# Designing a minibinder against a PTS EIIB domain

Our target is a PTS EIIB type-2 domain-containing protein from Eubacteriales.

Target sequence: MKRVIIACGSGIATSTIICNGVEKLLEEHGIAHQIVQCSLSEVASQTDNADLIVSSMPIGQDFGIPKVVGMAFLTGIGMEKVKEDILKALA

Starting binder: SSEREELLEIAREMRSFYKEFYERDPKAFERFFEVKNDNGDEELMERILIEAGLGSYVRVFRRYERRLRRLVRDNPELRREFNRLYLEVLERQ

Here is the predicted structure of the unmutated complex.
Amino acid sequence: MKRVIIACGSGIATSTIICNGVEKLLEEHGIAHQIVQCSLSEVASQTDNADLIVSSMPIGQDFGIPKVVGMAFLTGIGMEKVKEDILKALA
Amino acid sequence: SSEREELLEIAREMRSFYKEFYERDPKAFERFFEVKNDNGDEELMERILIEAGLGSYVRVFRRYERRLRRLVRDNPELRREFNRLYLEVLERQ
């Protein structure tokens, strides 16, 4: 079971789109997962047992786990690399 | 339905805007979303667009945001439909 944090600012629509994109990717690859959605300010309190952070914006703080910026799920730009990075982080 | 068609139109406009914005000025794009995610300061968001050479998108952005809010604010089913449509639009590049 992989625990993935989806971290966005206060904008609900953006986080929902990114979350749906990540869930679709993980389901397509048969990866058992649990999604935790939170704000960027809440990430530090959510990292216990987390395997990956996918965020709408770069996060400068180091939490000792992989971080991927998921803006490609909004733009379509660099989507192949973002998907690859997510899958590598959860391998 | 006419609601589905409207959501699809919005998704296409939104994806086109985000793609062009990021291609044009990715740092401005990140700042725009930082402001949007923090407090949604519309004046600052519009200034960022103008300075990035995307002033023509100010009216487009306002229009689709207003339409989307109207359609999905109290309708979780339409919100889920929009999210599905957005991913479909995204995958077609």
């Amino acid at each position: 079971m992989k625990r993935v944090i989806i971290a966005c600012g206060s904008g609900i629509a953006t986080s929902t789109i990114i979350c749906n994109g990540v869930e679709k990717l993980l389901e397509e690859h048969g990866i058992a997962h649990q999604i935790v959605q939170c704000s960027l300010s809440e990430v530090a309190s959510q990292t216990d047992n987390a395997d990956l952070i996918v965020s709408s914006m770069p996060i400068g703080q180091d939490f000792g786990i992989p971080k991927v910026v998921g803006m490609a799920f909004l733009t379509g730009i660099g989507m192949e690399k973002v998907k690859e990075d997510i899958l590598k982080a959860l391998a | 339905s006419s609601e589905r068609e409207e959501l699809l139109e919005i998704a296409r406009e939104m994806r086109s805007f985000y793609k062009e914005f990021y291609e044009r000025d990715p740092k401005a794009f990140e700042r725009f979303f930082e402001v949007k995610n923090d407090n949604g300061d519309e004046e600052l968001m519009e200034r960022i667009l103008i300075e990035a050479g995307l002033g023509s998108y100010v009216r487009v952005f306002r229009r689709y945001e207003r339409r989307l809010r109207r359609l999905v604010r109290d309708n979780p089913e339409l919100r889920r439909e929009f999210n599905r449509l957005y991913l479909e639009v995204l995958e077609r590049q």

Every structure and every effect we discuss comes from a predictive model, and none is measured.

## 1. N37Y and D38Y

We begin on binder helix 2. Asn37 rests against the target's Gly9, and both it and Asp38 use their backbones to hydrogen-bond with Ser10. With two tyrosines here, predicted affinity decreases. Tyr37 reaches the target's Cys8, Gly9, Thr14 and Ser56, while Tyr38 only grazes Leu40. The Ser10 bonds vanish, so perhaps the bulky rings keep the backbone away from this loop.

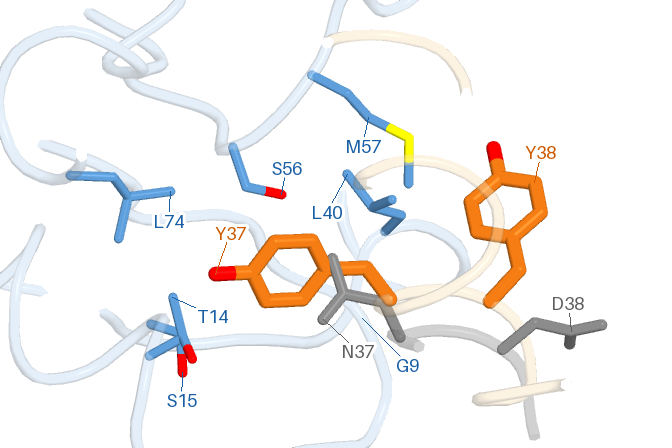
N37Y and D38Y, with old side chains in gray, new ones in orange, and target residues including Gly9, Thr14, Leu40 and Ser56 in blue. Only one of the repeated predictions is pictured each time, with dashes for its possible hydrogen bonds; only those that persist from model to model count as bonds in the text.

## 2. E34A and N83V

Glu34, on helix 2, touches the target's Met57; Asn83, on helix 5, meets its Thr16 and Asn20. This design ranks higher and becomes the running best. Ala34 still touches Met57, and Val83 adds the target's Ile17. Both substitutions put nonpolar groups beside greasy neighbors, and either could explain the gain.

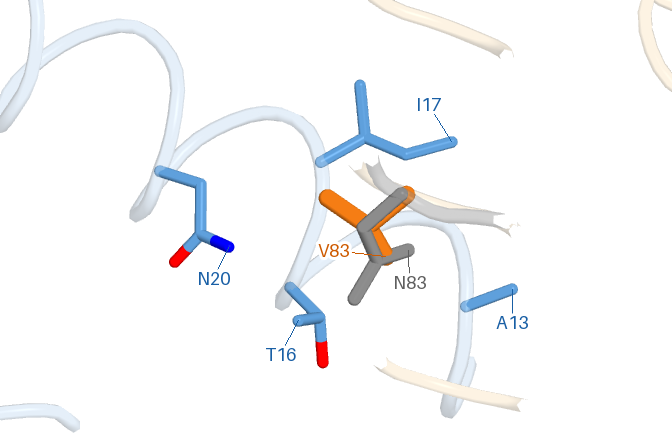
N83V beside target Thr16, Ile17 and Asn20.

## 3. Y18L and Y86G

Tyr18, on helix 1, and Tyr86, on helix 5, both lean on the target's Leu74. Tyr86 also touches Ile17 and hydrogen-bonds to the Leu74 backbone. The result is a far poorer predicted binder. The model cannot place it reliably, so we have no new contacts to read. Glycine removes a whole side chain and can destabilize a helix, making it a plausible suspect.

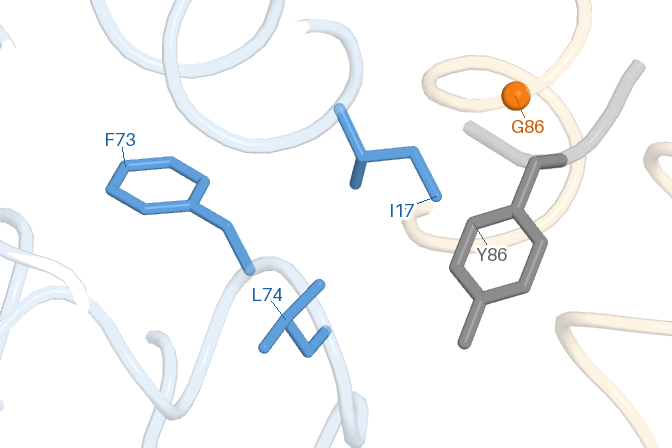
Y86G with target Ile17, Phe73 and Leu74.

## 4. Y18T and V83S

Now we change Tyr18, which lies against the target's Leu74, and Val83, which meets Thr16, Ile17 and Asn20. The ranking hardly moves, and we keep the running best. Thr18 hydrogen-bonds to the Leu74 backbone; Ser83 retains valine's neighbors and bonds to Asn20. These polar contacts may offset packing lost elsewhere.

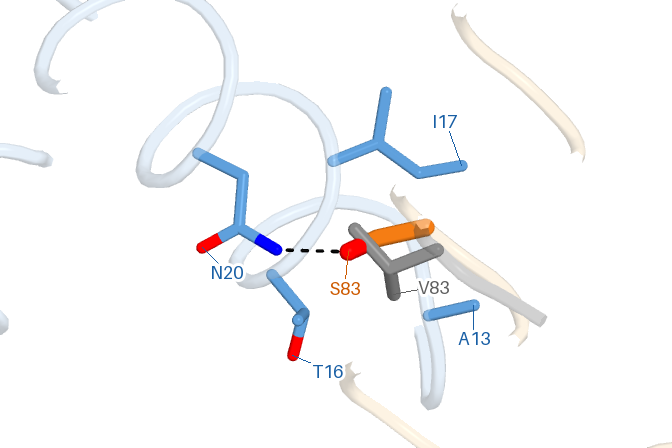
V83S facing target Thr16, Ile17 and Asn20.

## 5. L68E and E91P

Leu68, on helix 4, just brushes the target's Ala13, and Glu91, on helix 5, forms a salt bridge with its Lys24. By the model, this design is less likely to bind. Glu68 gains hydrogen bonds to the backbone of target Ile12 and Ala13, but Pro91 makes no lasting contact. Losing the salt bridge, putting proline in a helix or partly burying a new charge could each be costly.

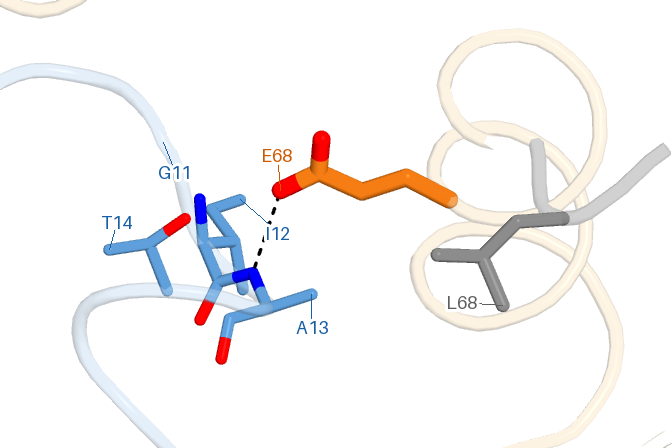
L68E near target Ile12 and Ala13.

## 6. Y18Q, Y22I and N37Y

On helix 1, Tyr18 touches the target's Leu74, and Tyr22 covers Thr75 and Ile77. Asn37 currently contacts Gly9 and bonds to Ser10 and Ser56. Predicted affinity decreases sharply. Ile22 keeps its partners, but Gln18 scarcely reaches the target, and binder Lys19 and Glu23 let go of Ile77. Tyr37 bonds to Thr14 and again gives up Ser10. Two parts of the interface seem to loosen together.

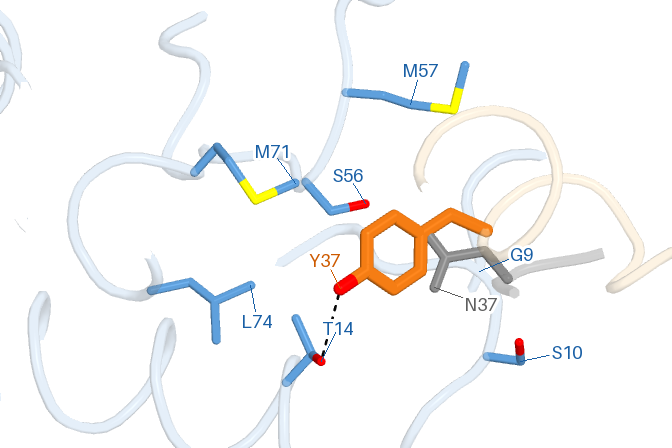
N37Y among target Gly9, Ser10, Thr14 and Ser56.

## 7. M14F and A34E

The binder's Met14, on helix 1, skims the target's Thr14 and Ile17, while Ala34 touches its Met57. This pair ranks lower. Phe14 finds no stable partner, Glu34 still meets Met57, and binder Tyr18 loses Leu74. The new ring may disturb helix 1, or the restored charge may suit methionine poorly.

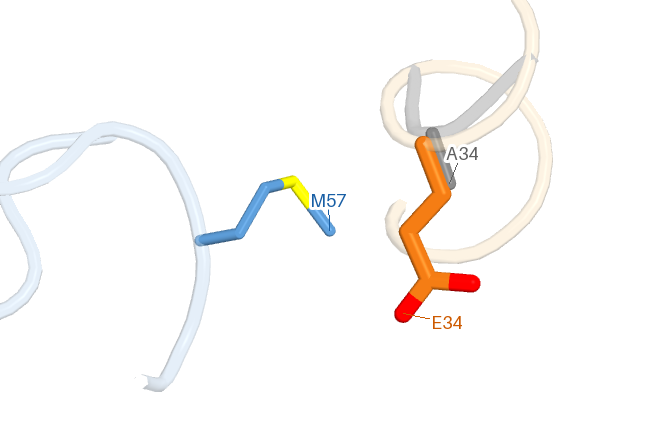
A34E next to target Met57.

## 8. Y18A and R79K

Here we replace Tyr18, beside the target's Leu74, and Arg79, which sits on helix 5 against Ile12. Predicted affinity is essentially unchanged, so the running best stands. Ala18 touches both Leu74 and Thr75, and Lys79 bonds to the Ile12 backbone. Position 18 apparently can do without its ring.

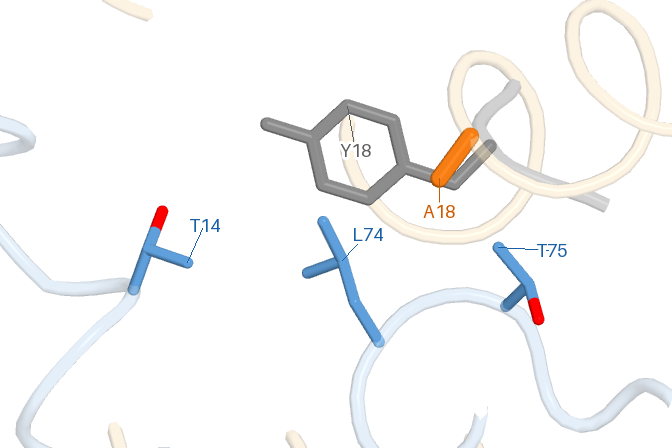
Y18A with target Thr14, Leu74 and Thr75.

## 9. Y22D and Y86F

Tyr22 lies across the target's Thr75 and Ile77; Tyr86 contacts Ile17 and Leu74 and bonds to the latter's backbone. We get a poorer predicted binder. Asp22, short and charged, hardly reaches Ile77. Phe86 preserves the packing but has no hydroxyl for the hydrogen bond. Either loss could be responsible.

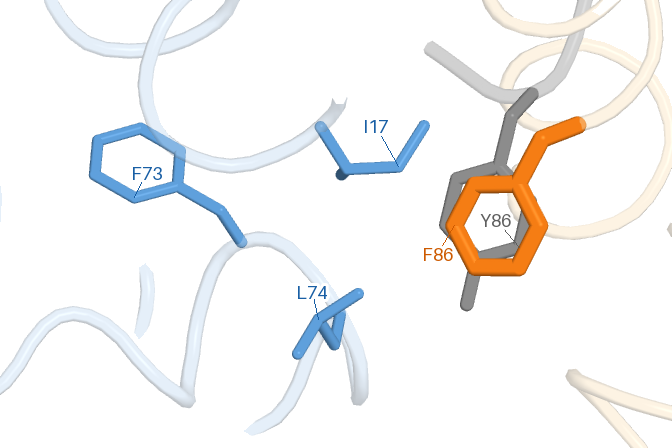
Y86F beside target Ile17, Phe73 and Leu74.

## 10. N37E and L90V

Asn37 meets the target's Gly9, Ser10 and Ser56, while Leu90, on helix 5, touches Phe73, Gly76 and Met79. Predicted affinity increases, and we carry both substitutions forward. Glu37 keeps asparagine's contacts and adds hydrogen bonds to the backbones of Gly9 and Ser10. Val90 makes only light contact. A glycine-rich loop can offer backbone NH groups to a carboxylate, so I suspect the glutamate, though it is not tested alone.

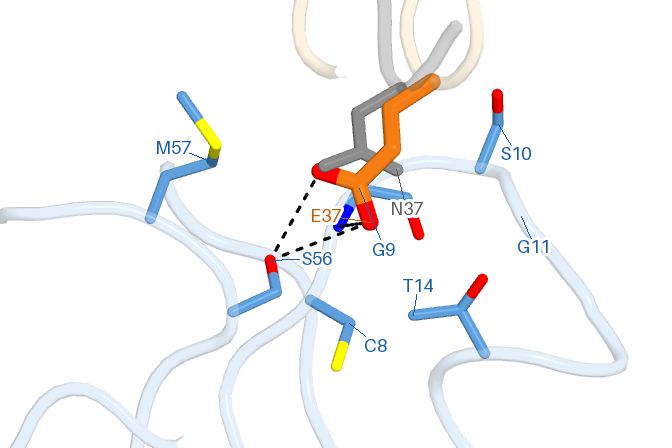
N37E at target Gly9, Ser10, Gly11 and Ser56.

## 11. Y22F and E30W

Tyr22 rests on the target's Thr75 and Ile77, and Glu30, on helix 2, touches only Met57. The model finds this design more likely to bind, making it the running best. Phe22 keeps the same partners without a hydroxyl. Trp30 spreads over the target's Met57, Pro58, Val69 and Met71. Covering that hydrophobic patch with a broad ring is the likelier source of the gain.

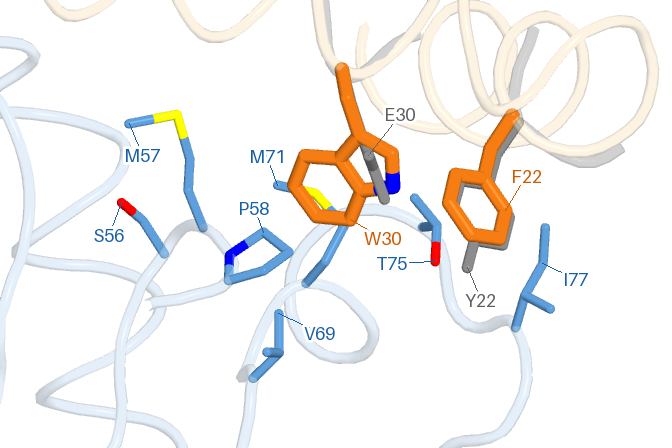
E30W and Y22F with target Met57, Pro58, Val69, Met71, Thr75 and Ile77.

## 12. R15K, F22M and F33Q

Arg15, on helix 1, bonds to the target's Thr75 backbone, and Phe22 covers Thr75 and Ile77. Phe33, on helix 2, touches Thr14, Ser56, Met57, Met71 and Leu74. The design ranks about level, and we leave it aside. Lys15 loses the bond, Met22 retains only Ile77, and Gln33 only Met57. The contacts do not explain why so much loss costs so little.

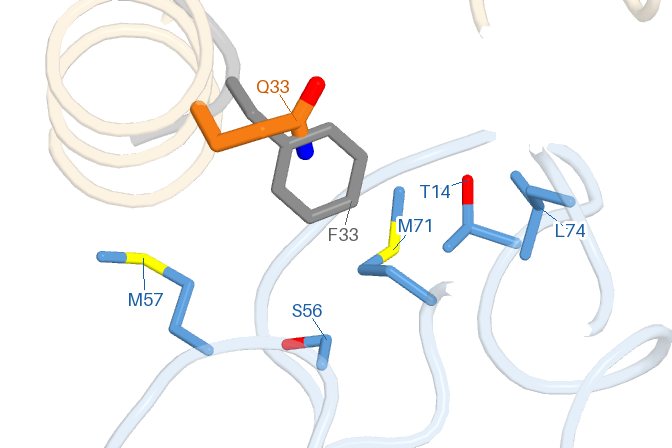
F33Q among target Thr14, Ser56, Met57, Met71 and Leu74.

## 13. E23A and Y86K

Glu23, on helix 1, touches the target's Ile77, and Tyr86 sits against Ile17 and Leu74. This design ranks far lower. Ala23 loses contact, whereas Lys86 keeps both neighbors and even the hydrogen bond to the Leu74 backbone. That bond alone is evidently not enough; a flexible, charged chain may be a poor stand-in for a ring between hydrophobic residues.

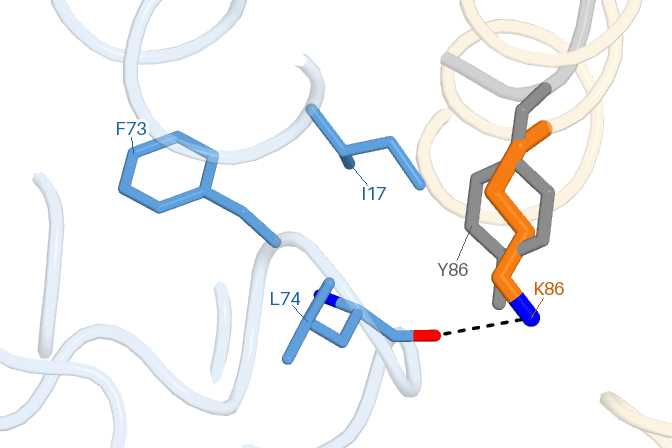
Y86K with target Ile17, Phe73 and Leu74.

## 14. F33Y and V90I

Phe33 spans the target's Thr14, Ser56, Met57, Met71 and Leu74, and Val90 now rests on Phe73. Predicted affinity holds steady, as does the running best. Tyr33 adds a hydrogen bond to Thr14, and Ile90 reaches Gly76. Meanwhile, binder Glu37 and Asp38 lose bonds to the loop around Ser10, which may cancel those gains.

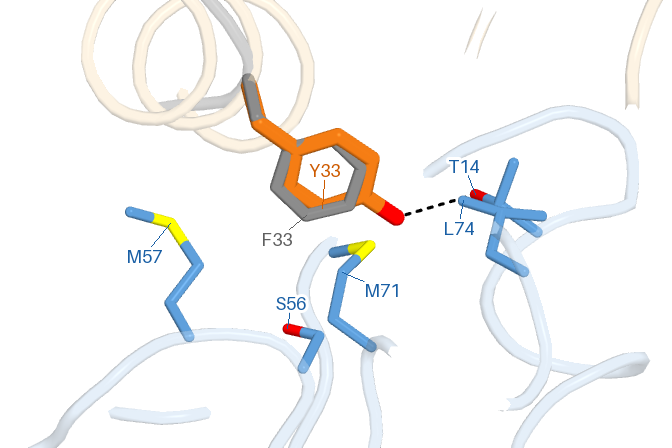
F33Y near target Thr14, Met57, Met71 and Leu74.

## 15. Y86I and L87H

These are neighbors on helix 5: Tyr86 contacts the target's Ile17 and Leu74, and Leu87 lies along Ile17, Asn20 and Gly21. By the model, binding becomes much less likely. Ile86 keeps both neighbors but cannot bond to Leu74. His87 bonds to the Ile17 backbone and loses Gly21. Every design lacking Tyr86 has ranked lower, which suggests it matters, although each carries another substitution too.

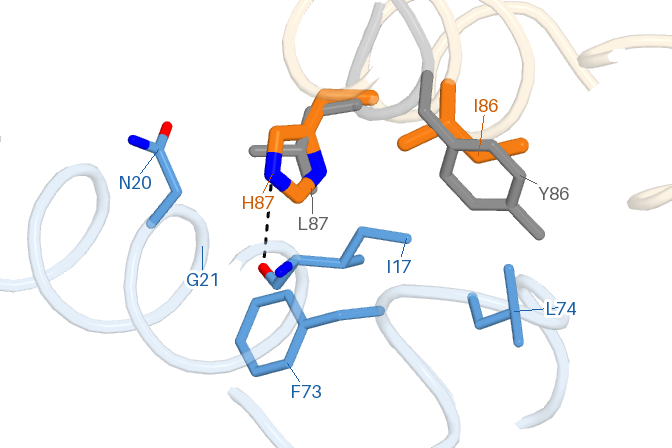
Y86I and L87H against target Ile17, Asn20, Gly21 and Leu74.

## 16. K19R, D38E and R79L

Lys19, on helix 1, touches the target's Ile77, the Asp38 backbone bonds to Ser10, and Arg79 now only brushes Ile12. This is a better predicted binder, and all three substitutions enter the running best. Arg19 stays on Ile77, Glu38 has no persistent contact, and Leu79 settles against the target's Ala13. Trading a charge for nonpolar packing there may help, but we cannot separate the three.

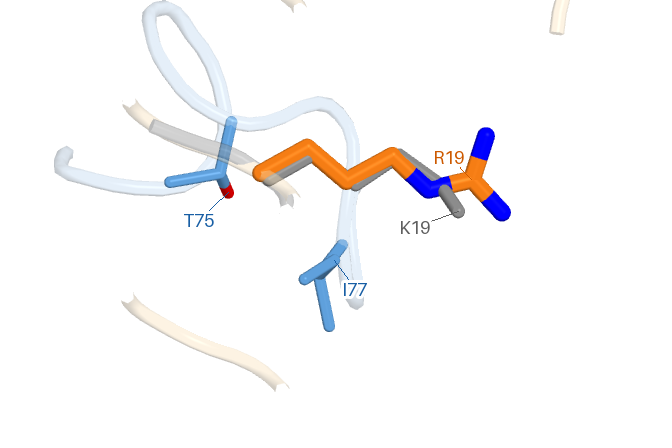
K19R beside target Thr75 and Ile77.

## 17. L79M and V90M

On helix 5, Leu79 touches the target's Ala13 and Val90 its Phe73. With methionine at both positions, predicted affinity decreases. Met79 of the binder stays on Ala13, while Met90 leaves Phe73 for the target's Leu74, Thr75, Gly76 and Met79. Binder Leu87 loses Ile17, so the longer chain may nudge the helix out of place.

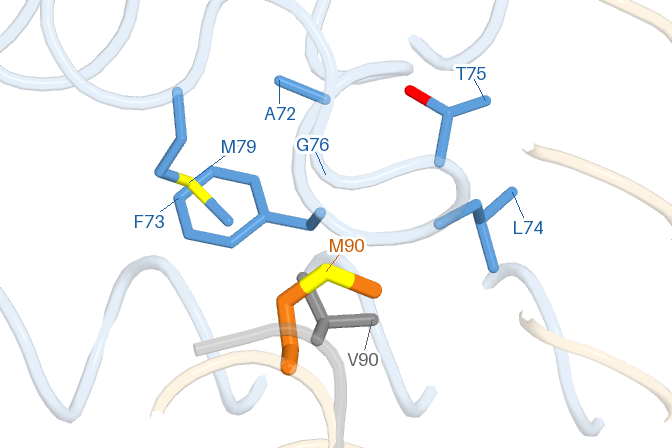
V90M among target Phe73, Leu74, Thr75, Gly76 and Met79.

## 18. R19Q, F29M and V90A

Arg19 touches the target's Ile77, Phe29 on helix 2 meets Met71, and Val90 contacts Phe73. The combination ranks lower. Gln19 and Met29 keep their partners, but Ala90 only grazes Phe73. Binder Phe33 also loses Ser56 and Leu74, and Glu37 drops a bond to Ser10 while reaching Leu40, suggesting that helix 2 shifts.

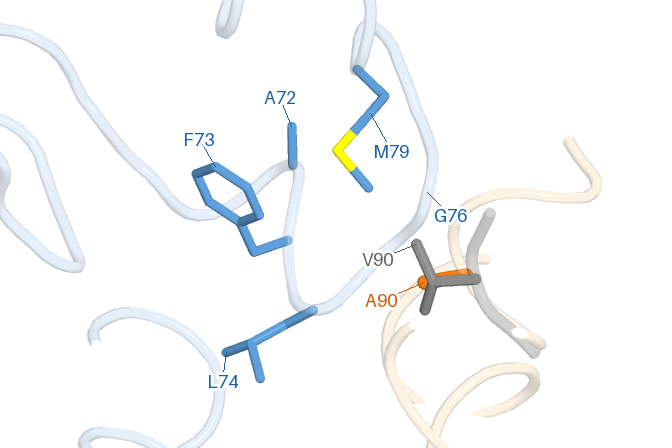
V90A near target Phe73, Gly76 and Met79.

## What the predictions favor

Design 16 is our overall best. It ranks far above the start, with a confidently modelled interface, and carries K19R, Y22F, E30W, E34A, N37E, D38E, R79L, N83V and L90V.

Final binder: SSEREELLEIAREMRSFYREFFERDPKAFWRFFAVKEENGDEELMERILIEAGLGSYVRVFRRYERRLRRLVRDNPELLREFVRLYLEVVERQ

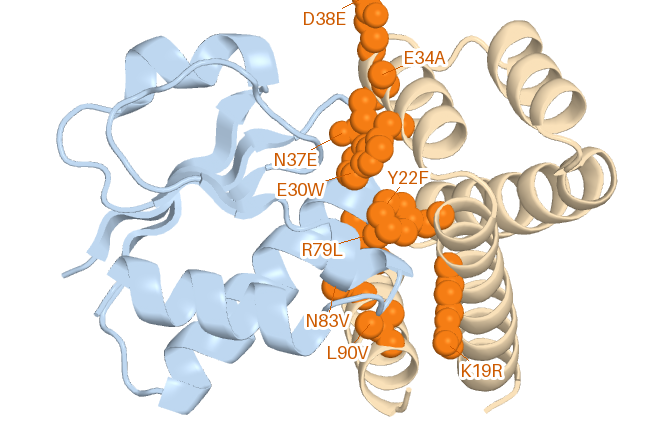
The final complex, with the target in pale blue, the binder in pale orange and side chains that differ from the start as orange spheres.

Since substitutions always come in groups, advice on any single position is an inference. On helix 5, the predictions favor Tyr86, which both packs on the target's Ile17 and Leu74 and bonds to the Leu74 backbone. Around it they favor aliphatic side chains: Leu79 on the target's Ala13, Val83 and Leu87 along Ile17 and Asn20, and valine or isoleucine at 90 against Phe73. Glu91 adds a salt bridge, finally to the target's Lys83.

On helix 2, they favor a broad aromatic at 30 over the target's Met57, Pro58, Val69 and Met71, a small residue at 34, and glutamate at 37 to engage the Gly9–Ser10 loop. On helix 1, position 22 suits a large hydrophobic residue against the target's Ile77. Binder positions 18 and 33 tolerate more change than their contacts suggest.

The predictions argue against replacing Tyr86, crowding the loop with tyrosine at 37, or putting aspartate at 22, and more tentatively against methionine or alanine at 90 and proline at 91.